A surface rich in tyrosine poses a double problem for an antibody: each ring offers a broad face to cover, but ends in a hydroxyl that needs water or a hydrogen-bonding partner. The target, an excisionase family DNA binding domain-containing protein from Bacillota, presents such a surface, largely helical and interspersed with polar and charged side chains. All structures and binding outcomes described here are computational estimates, and none has been measured.

The target sequence is: MSVPYINYKQLEEFYTIKGTCELFEMSKSELKAACEKYNVQPRQNEIGVYGFVKYDICRLHNLLYYEGRNHDSDVREEDPWA

The starting antibody Fv is: VH: QVQLQESGAEVMKPGASVKISCKATGYSITRYPLEWVKQRPGHGLEWIGEIKVGNGEQYYNEKFKGKATFTADTSSNTAYMQLSSLTSEDSAVYYCARLPHLEIYWGQGTTLTVSS VL: DIELTQSPATLSVTPGDSVSLSCRASQSIYDFLHWYQQKSHESPRLLIKYATELESGIPSRFSGSGSGTDFTLSINSVETEDFGMYFCQQFMYPLMTFGGGTKLEIK

Predicted complex (target, then binder):
């Protein structure tokens, strides 16, 4: 999977799980797998909503951007059944 | 046993261009971004930029836009940096590196001397 | 851009001394900082990851501390092989920057 460039200076202080999926351009299942891989757990904000603080976003993004080969495409060449 | 093997030292005249190579072994250069770093005595380490060979994205430090150009050849697993319009300020050791996470590797460095 | 200021520029010590090297960031970088050692005519060698995590194979006399803007590399009982240059590097924002370095030299 590929994560986009993110300007960390422009990040909000908290992102919901849905907001993080949109920010990273990935599905919830992909985000959950990344979180498990890098041991980053969702937190609750002051009103009890689960998500990630800016530090979590930056750390997870840095790890995904630099350590994981992102899949540029999952299109298989010459798939007769596609 | 990941290694980054750079091309040998170069002595160049002002105004010329040079192309430094960085051959990776032990992994595919399409897997991780590759960074280029300049080191001059008295100026420390300067990040030149990076290439993400897998998707073709490149990012340059503003100071090196127009000076440095990154390319790669996936069939030889080799990255290149071309430096153009050389001046004495380009005399330095140039590193390719895999930064900043997990398994960090540096090339051995390429010494470039630009002399009139 | 995030500036990293290392101090002192030169630190002269006798083997067996304990020392601390400073790296200060112009804005918060959390713990997104690495420390490197570089000996003459060698590539940088990673010592400390994420400000505090000792790299595998690095002697335990090295340690890192700090977060935010103030970071310290500590060497407990300097050995003769420790003399050389020490650099901090930040990666908080996709532009990577390095500190100017601290030269650790024999007194």
């Amino acid at each position: 999977m590929s994560v986009p460039y993110i300007n960390y200076k422009q990040l909000e202080e908290f992102y919901t799980i849905k907001g993080t999926c949109e920010l990273f351009e990935m599905s919830k299942s992909e985000l959950k797998a990344a979180c498990e891989k890098y041991n980053v757990q969702p937190r609750q904000n002051e009103i009890g909503v689960y998500g990630f603080v800016k530090y979590d976003i930056c750390r997870l993004h840095n790890l995904l951007y630099y350590e994981g080969r992102n899949h540029d495409s999952d299109v298989r060449e010459e798939d007769p059944w596609a | 046993q990941v290694q980054l093997q750079e091309s040998g030292a170069e002595v160049m005249k002002p105004g010329a261009s040079v192309k430094i190579s960085c051959k990776a072994t032990g992994y595919s250069i399409t897997r991780y971004p590759l960074e280029w770093v300049k080191q001059r005595p008295g100026h420390g380490l300067e990040w030149i930029g990076e290439i993400k060979v897998g998707n073709g994205e490149q990012y340059y430090n503003e100071k090196f836009k127009g000076k440095a150009t990154f390319t790669a050849d996936t069939s030889s697993n080799t990255a290149y940096m071309q430096l153009s319009s050389l001046t004495s300020e380009d005399s330095a050791v140039y590193y390719c590196a895999r930064l900043p996470h997990l398994e960090i590797y540096w090339g051995q460095g390429t010494t470039l001397t630009v002399s009139s | 851009d995030i500036e990293l200021t290392q101090s002192p520029a030169t630190l002269s010590v006798t083997p067996g001394d304990s020392v601390s090297l400073s790296c200060r960031a112009s804005q918060s970088i959390y713990d997104f900082l690495h420390w490197y050692q570089q000996k003459s005519h060698e590539s940088p060698r990673l010592l400390i990851k994420y400000a505090t995590e000792l790299e595998s194979g690095i002697p335990s006399r090295f340690s890192g501390s700090g977060s935010g803007t103030d970071f310290t590399l500590s060497i407990n009982s300097v050995e003769t092989e420790d003399f050389g240059m020490y650099f901090c590097q930040q990666f908080m924002y996709p532009l990577m920057t390095f500190g100017g370095g601290t030269k650790l030299e024999i007194k």

Numbering runs sequentially along each chain. Binder residues are marked heavy or light, and unmarked residues belong to the target. Each mutant is built on, and compared with, the best design so far, called the template.

The first mutant carries heavy T30L, at a CDR-H1 threonine with no stable target contact. The replacement is expected to leave the strength of the complex about unchanged. Leucine finds no partner either, so its added hydrophobic surface probably goes unused.

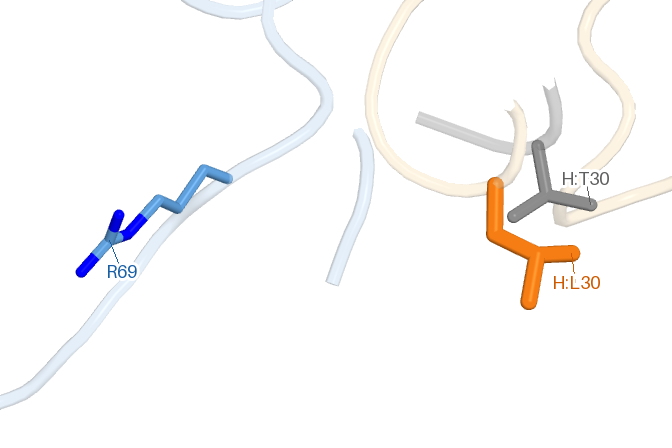
Heavy T30L is shown near target R69, with the old side chain gray, the new one orange and the target blue, as in every close-up. Throughout, dashed lines are the polar contacts of just the one model drawn; a bond that most other predictions lack is treated as absent in the text.

Light F91N/M92Y alters CDR-L3, where the phenylalanine grazes N62 and the methionine lies against Y8. The modelled complex is tighter, and this mutant becomes the template. Light N91 hydrogen-bonds to N62 through both backbone and side chain and contacts Y66, while light Y92 stays on Y8. Heavy K52 also gains a hydrogen bond to the V3 backbone. Pairing amide with amide is a plausible benefit, although neither replacement can be credited alone.

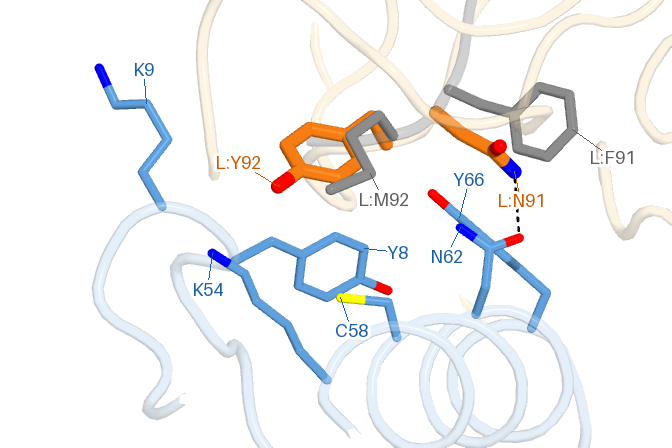
Light F91N/M92Y is shown with target Y8, C58, N62 and Y66.

Heavy L99H/light F32L changes a leucine at the edge of Y66 and a CDR-L1 ring spanning Y8, Y55, C58 and R59. The mutant is predicted to be an equivalent binder, and the template stands. Heavy H99 meets Y66, while light L32 touches only Y8 and N62. Light D31 gains a salt bridge to R59 and light N91 loses a hydrogen bond to N62, so gains and losses may cancel.

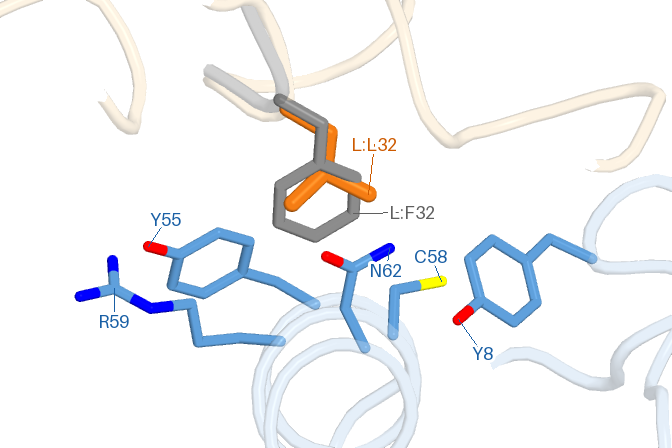
Light F32L is shown with target Y8, Y55, C58, R59 and N62.

Heavy Y59A/light Y93R replaces two tyrosines, the first resting on Y5 and the second brushing K9. This mutant is expected to bind less tightly. Light R93 reaches Y5, Y8 and Y65 and hydrogen-bonds to Y66, but heavy A59 loses touch with the target. The arginine's contacts may not repay the lost ring or the cost of confining a charge among aromatics.

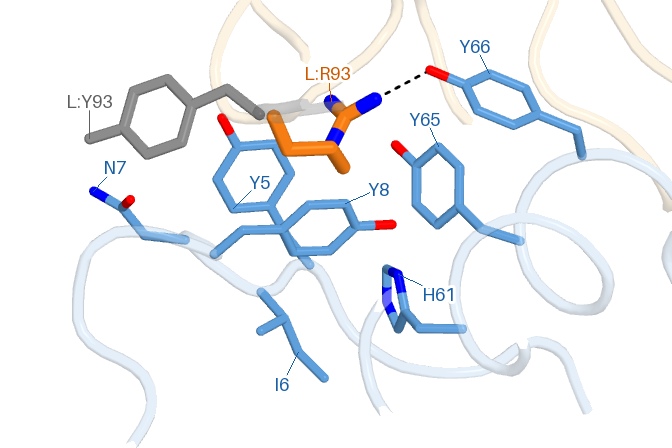
Light Y93R is shown with target Y5, Y8, Y65 and Y66.

Heavy R31Q removes a CDR-H1 charge that only skims G68 and R69. The computed verdict is neutral, so the template is kept. Glutamine retains a marginal contact with G68, suggesting that this peripheral position contributes little.

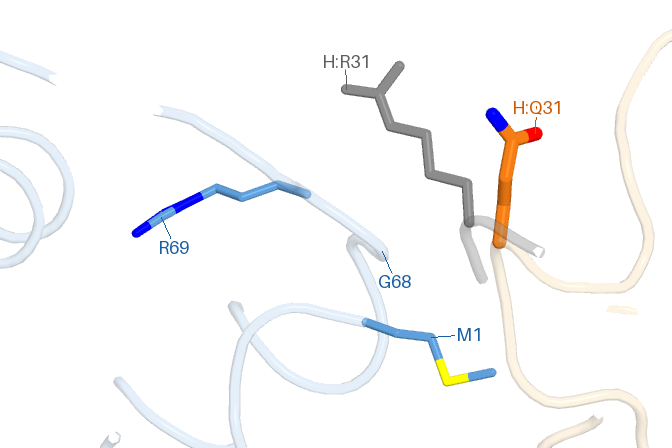
Heavy R31Q is shown with target G68 and R69.

Light Y30R replaces a CDR-L1 ring that lies against Y55. Predicted binding is worse than that of the template. The arginine gives up Y55 and sits close to K54, so lost aromatic contact and repulsion between positive charges probably both count.

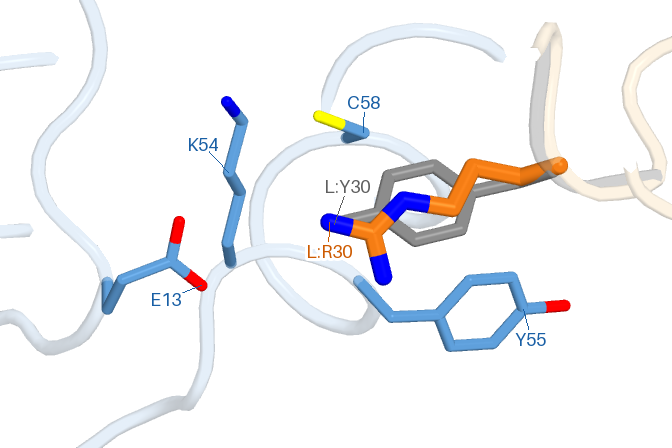
Light Y30R is shown with target K54 and Y55.

Heavy P100M/light P94S exchanges two prolines, which contact Y66 and Y5 respectively. The pair is expected to weaken the complex. Both contacts survive, and light S94 even adds a hydrogen bond to Y5, so the contacts do not explain the result.

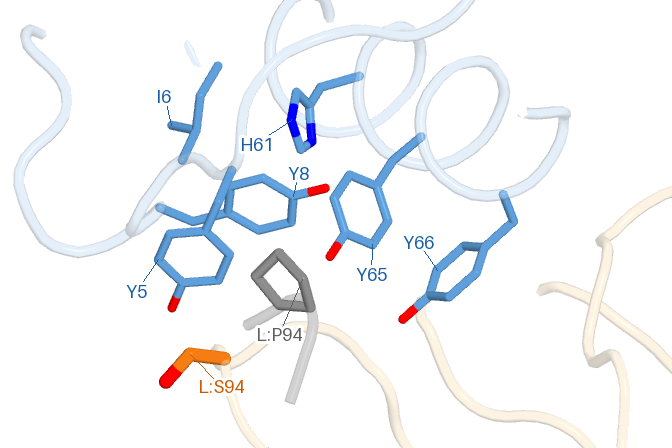
Light P94S is shown with target Y5 and neighboring Y8, Y65 and Y66.

Light Y92W enlarges the ring that rests on Y8. The resulting complex is likely looser than the template's. Tryptophan keeps Y8 and extends to K54 and C58; the indole may fit this space less comfortably, though the contacts show no clear defect.

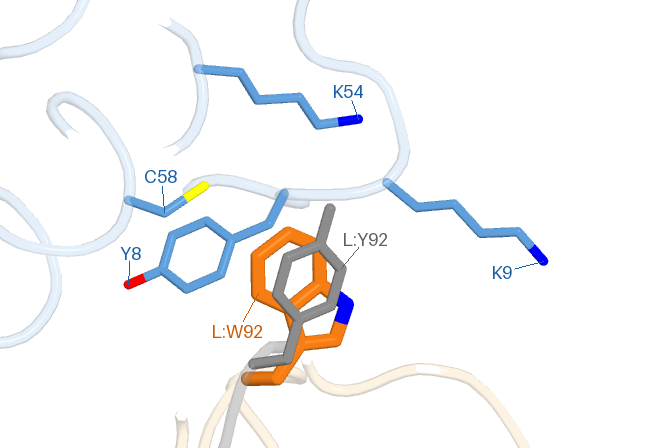
Light Y92W is shown with target Y8, K54 and C58.

Light Y30N/N91R changes the tyrosine on Y55 and the asparagine that bonds to N62 and touches Y66. The prediction is for an inferior binder. Light N30 still meets Y55, and light R91 keeps Y66 and the backbone bond to N62, but the side-chain bond disappears. Light Y50 also loses its packing with N62. A poorer fit around N62 and a smaller cover for Y55 could each contribute.

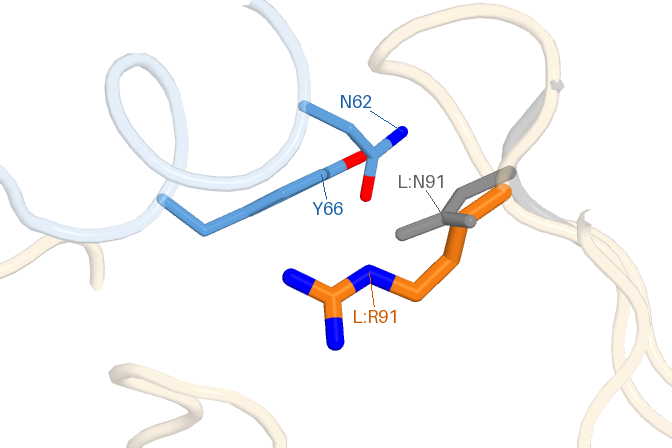
Light N91R is shown with target N62 and Y66.

Light Y50F removes the hydroxyl from a CDR-L2 tyrosine that contacts R59, N62 and L63 and hydrogen-bonds to N62. This mutant should bind about as tightly as the template in the model, and it is not carried forward. The ring retains R59 and L63, while heavy H101 takes up a hydrogen bond to N62, perhaps compensating for the missing hydroxyl.

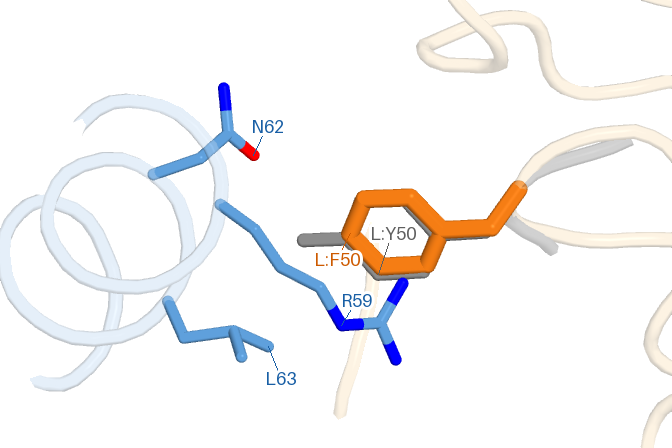
Light Y50F is shown with target R59, N62 and L63.

Light P94K replaces the CDR-L3 proline that sits against Y5. The computed verdict is favorable, and this mutant becomes the template. Lysine hardly reaches Y5, but neighboring light L95 now lies against Y65. The gain may come from a resettled loop, although losing proline is no guarantee, since serine here belonged to an unfavorable pair.

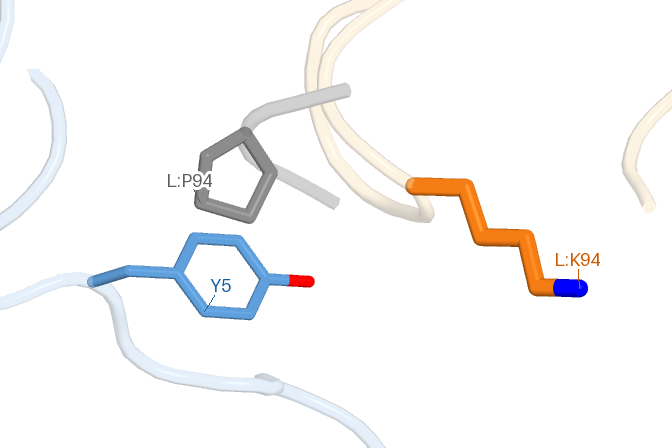
Light P94K is shown with target Y5, the old binder superimposed on the new pose.

Heavy H101P changes a CDR-H3 histidine that, in the current template, hydrogen-bonds to N62 and touches Y66. Predicted binding is better, and the replacement is retained. Proline gives up the hydrogen bond and nestles against L63 and Y66. Its compact, nonpolar ring probably suits this patch and may also stiffen the loop.

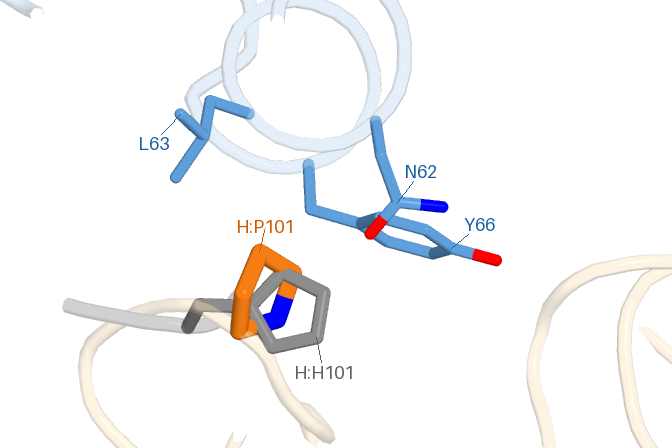
Heavy H101P is shown with target N62, L63 and Y66.

Heavy P100A/I104L alters a proline now only grazing Y66 and an isoleucine without lasting target contact. The pair is expected to strengthen the complex and forms the new template. Heavy A100 meets Y66 and E67, while heavy L104 stays out of contact. Heavy L102 gains Y38, L63 and a backbone hydrogen bond to E67, although heavy P101 leaves L63 and other contacts with Y5 and Y66 lapse. CDR-H3 appears to reseat itself, through either replacement or both.

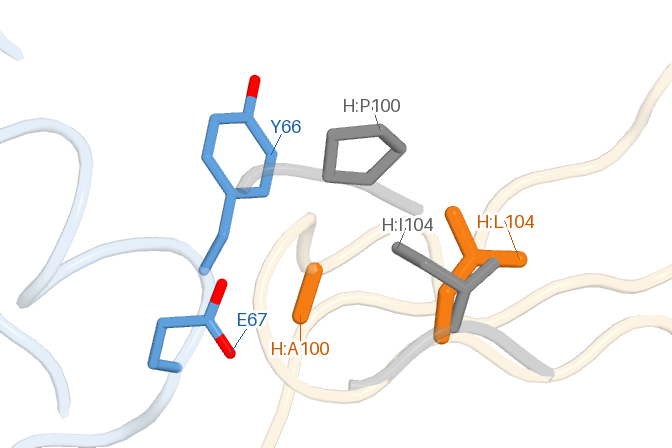
Heavy P100A/I104L is shown with target Y66 and E67, the old binder superimposed on the new pose.

Heavy L99M replaces the leucine at the margin of Y66. The modelled complex is looser than the template's. Methionine remains just as marginal, and heavy Y59 regains Y5, so the contacts offer no explanation.

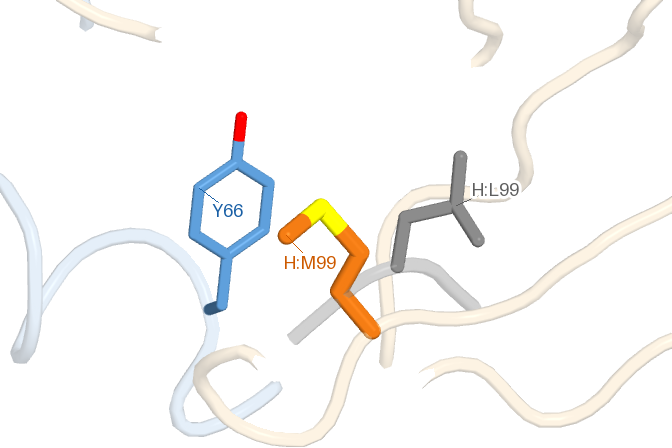
Heavy L99M is shown with target Y66.

Heavy Y59F/P101R changes a tyrosine lightly touching Y5 and Y65 and a proline lightly touching Y66 and E67. The mutant is predicted to be a far inferior binder. Heavy F59 only skims Y65, and heavy R101 forms a backbone-to-backbone hydrogen bond with Y66. Heavy P33 and heavy E50 lose their packing on Y65, and heavy K52 its bond to V3. The heavy chain seems to shift from its anchors, though the two replacements cannot be separated.

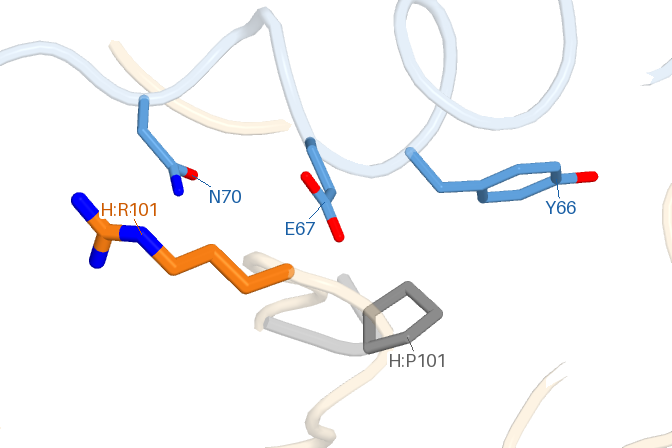
Heavy P101R is shown with target Y66, E67 and N70, the old binder superimposed on the new pose.

Heavy Y32L/light Q27M replaces a ring covering E67 and G68 and an amide hydrogen-bonded to K9. This mutant is expected to bind much less tightly. Heavy L32 retains only G68, light M27 touches K9 without a hydrogen bond, and light Y93 loses N7. Weakening both ends of the interface together may account for the size of the loss.

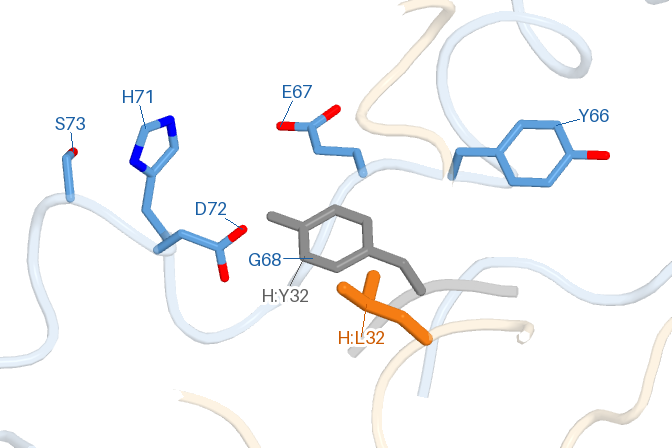
Heavy Y32L is shown with target E67, G68 and their neighbors.

The best design therefore carries heavy P100A/H101P/I104L and light F91N/M92Y/P94K. It is predicted to bind far better than the starting antibody, with a confidently modelled interface.

Its sequence is: VH: QVQLQESGAEVMKPGASVKISCKATGYSITRYPLEWVKQRPGHGLEWIGEIKVGNGEQYYNEKFKGKATFTADTSSNTAYMQLSSLTSEDSAVYYCARLAPLELYWGQGTTLTVSS VL: DIELTQSPATLSVTPGDSVSLSCRASQSIYDFLHWYQQKSHESPRLLIKYATELESGIPSRFSGSGSGTDFTLSINSVETEDFGMYFCQQNYYKLMTFGGGTKLEIK

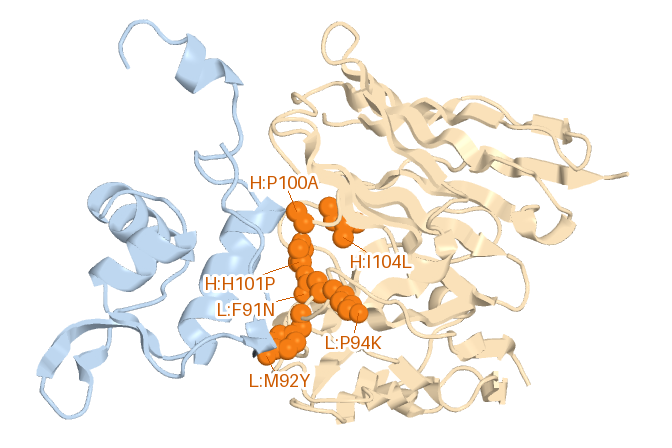
The final complex is shown with the target pale blue, the binder pale orange and the side chains that differ from the start as orange spheres.

For this target, the predictions favor polar partners at N62 surrounded by close nonpolar contact. Light N91 supplies an amide for N62, while rings at light Y30, F32, Y50 and Y92 cover Y8 and the helical face from Y55 to L63; the hydroxyl of light Y50 appears dispensable. In CDR-H3, compact heavy A100 and P101 are favored beside Y66, with heavy L102 reaching Y38, L63 and E67. Light L95 and M96 add hydrophobic contact with Y65 and Y66, and lysine is preferred to proline at light position 94.

Around this core, the favored design keeps heavy Y32 over E67 and G68, heavy E50 bonded to Y65, heavy K52 to the V3 backbone, light Q27 to K9, light D31 to Y55 and light E53 paired with R59. The predictions disfavor positive charge beside K54, tryptophan at light position 92 and methionine at heavy position 99. Arginine at light position 91 or 93 or heavy position 101 is also suspect, though each appears only alongside another replacement. Additional contacts alone do not assure better predicted binding, particularly when existing anchors are lost.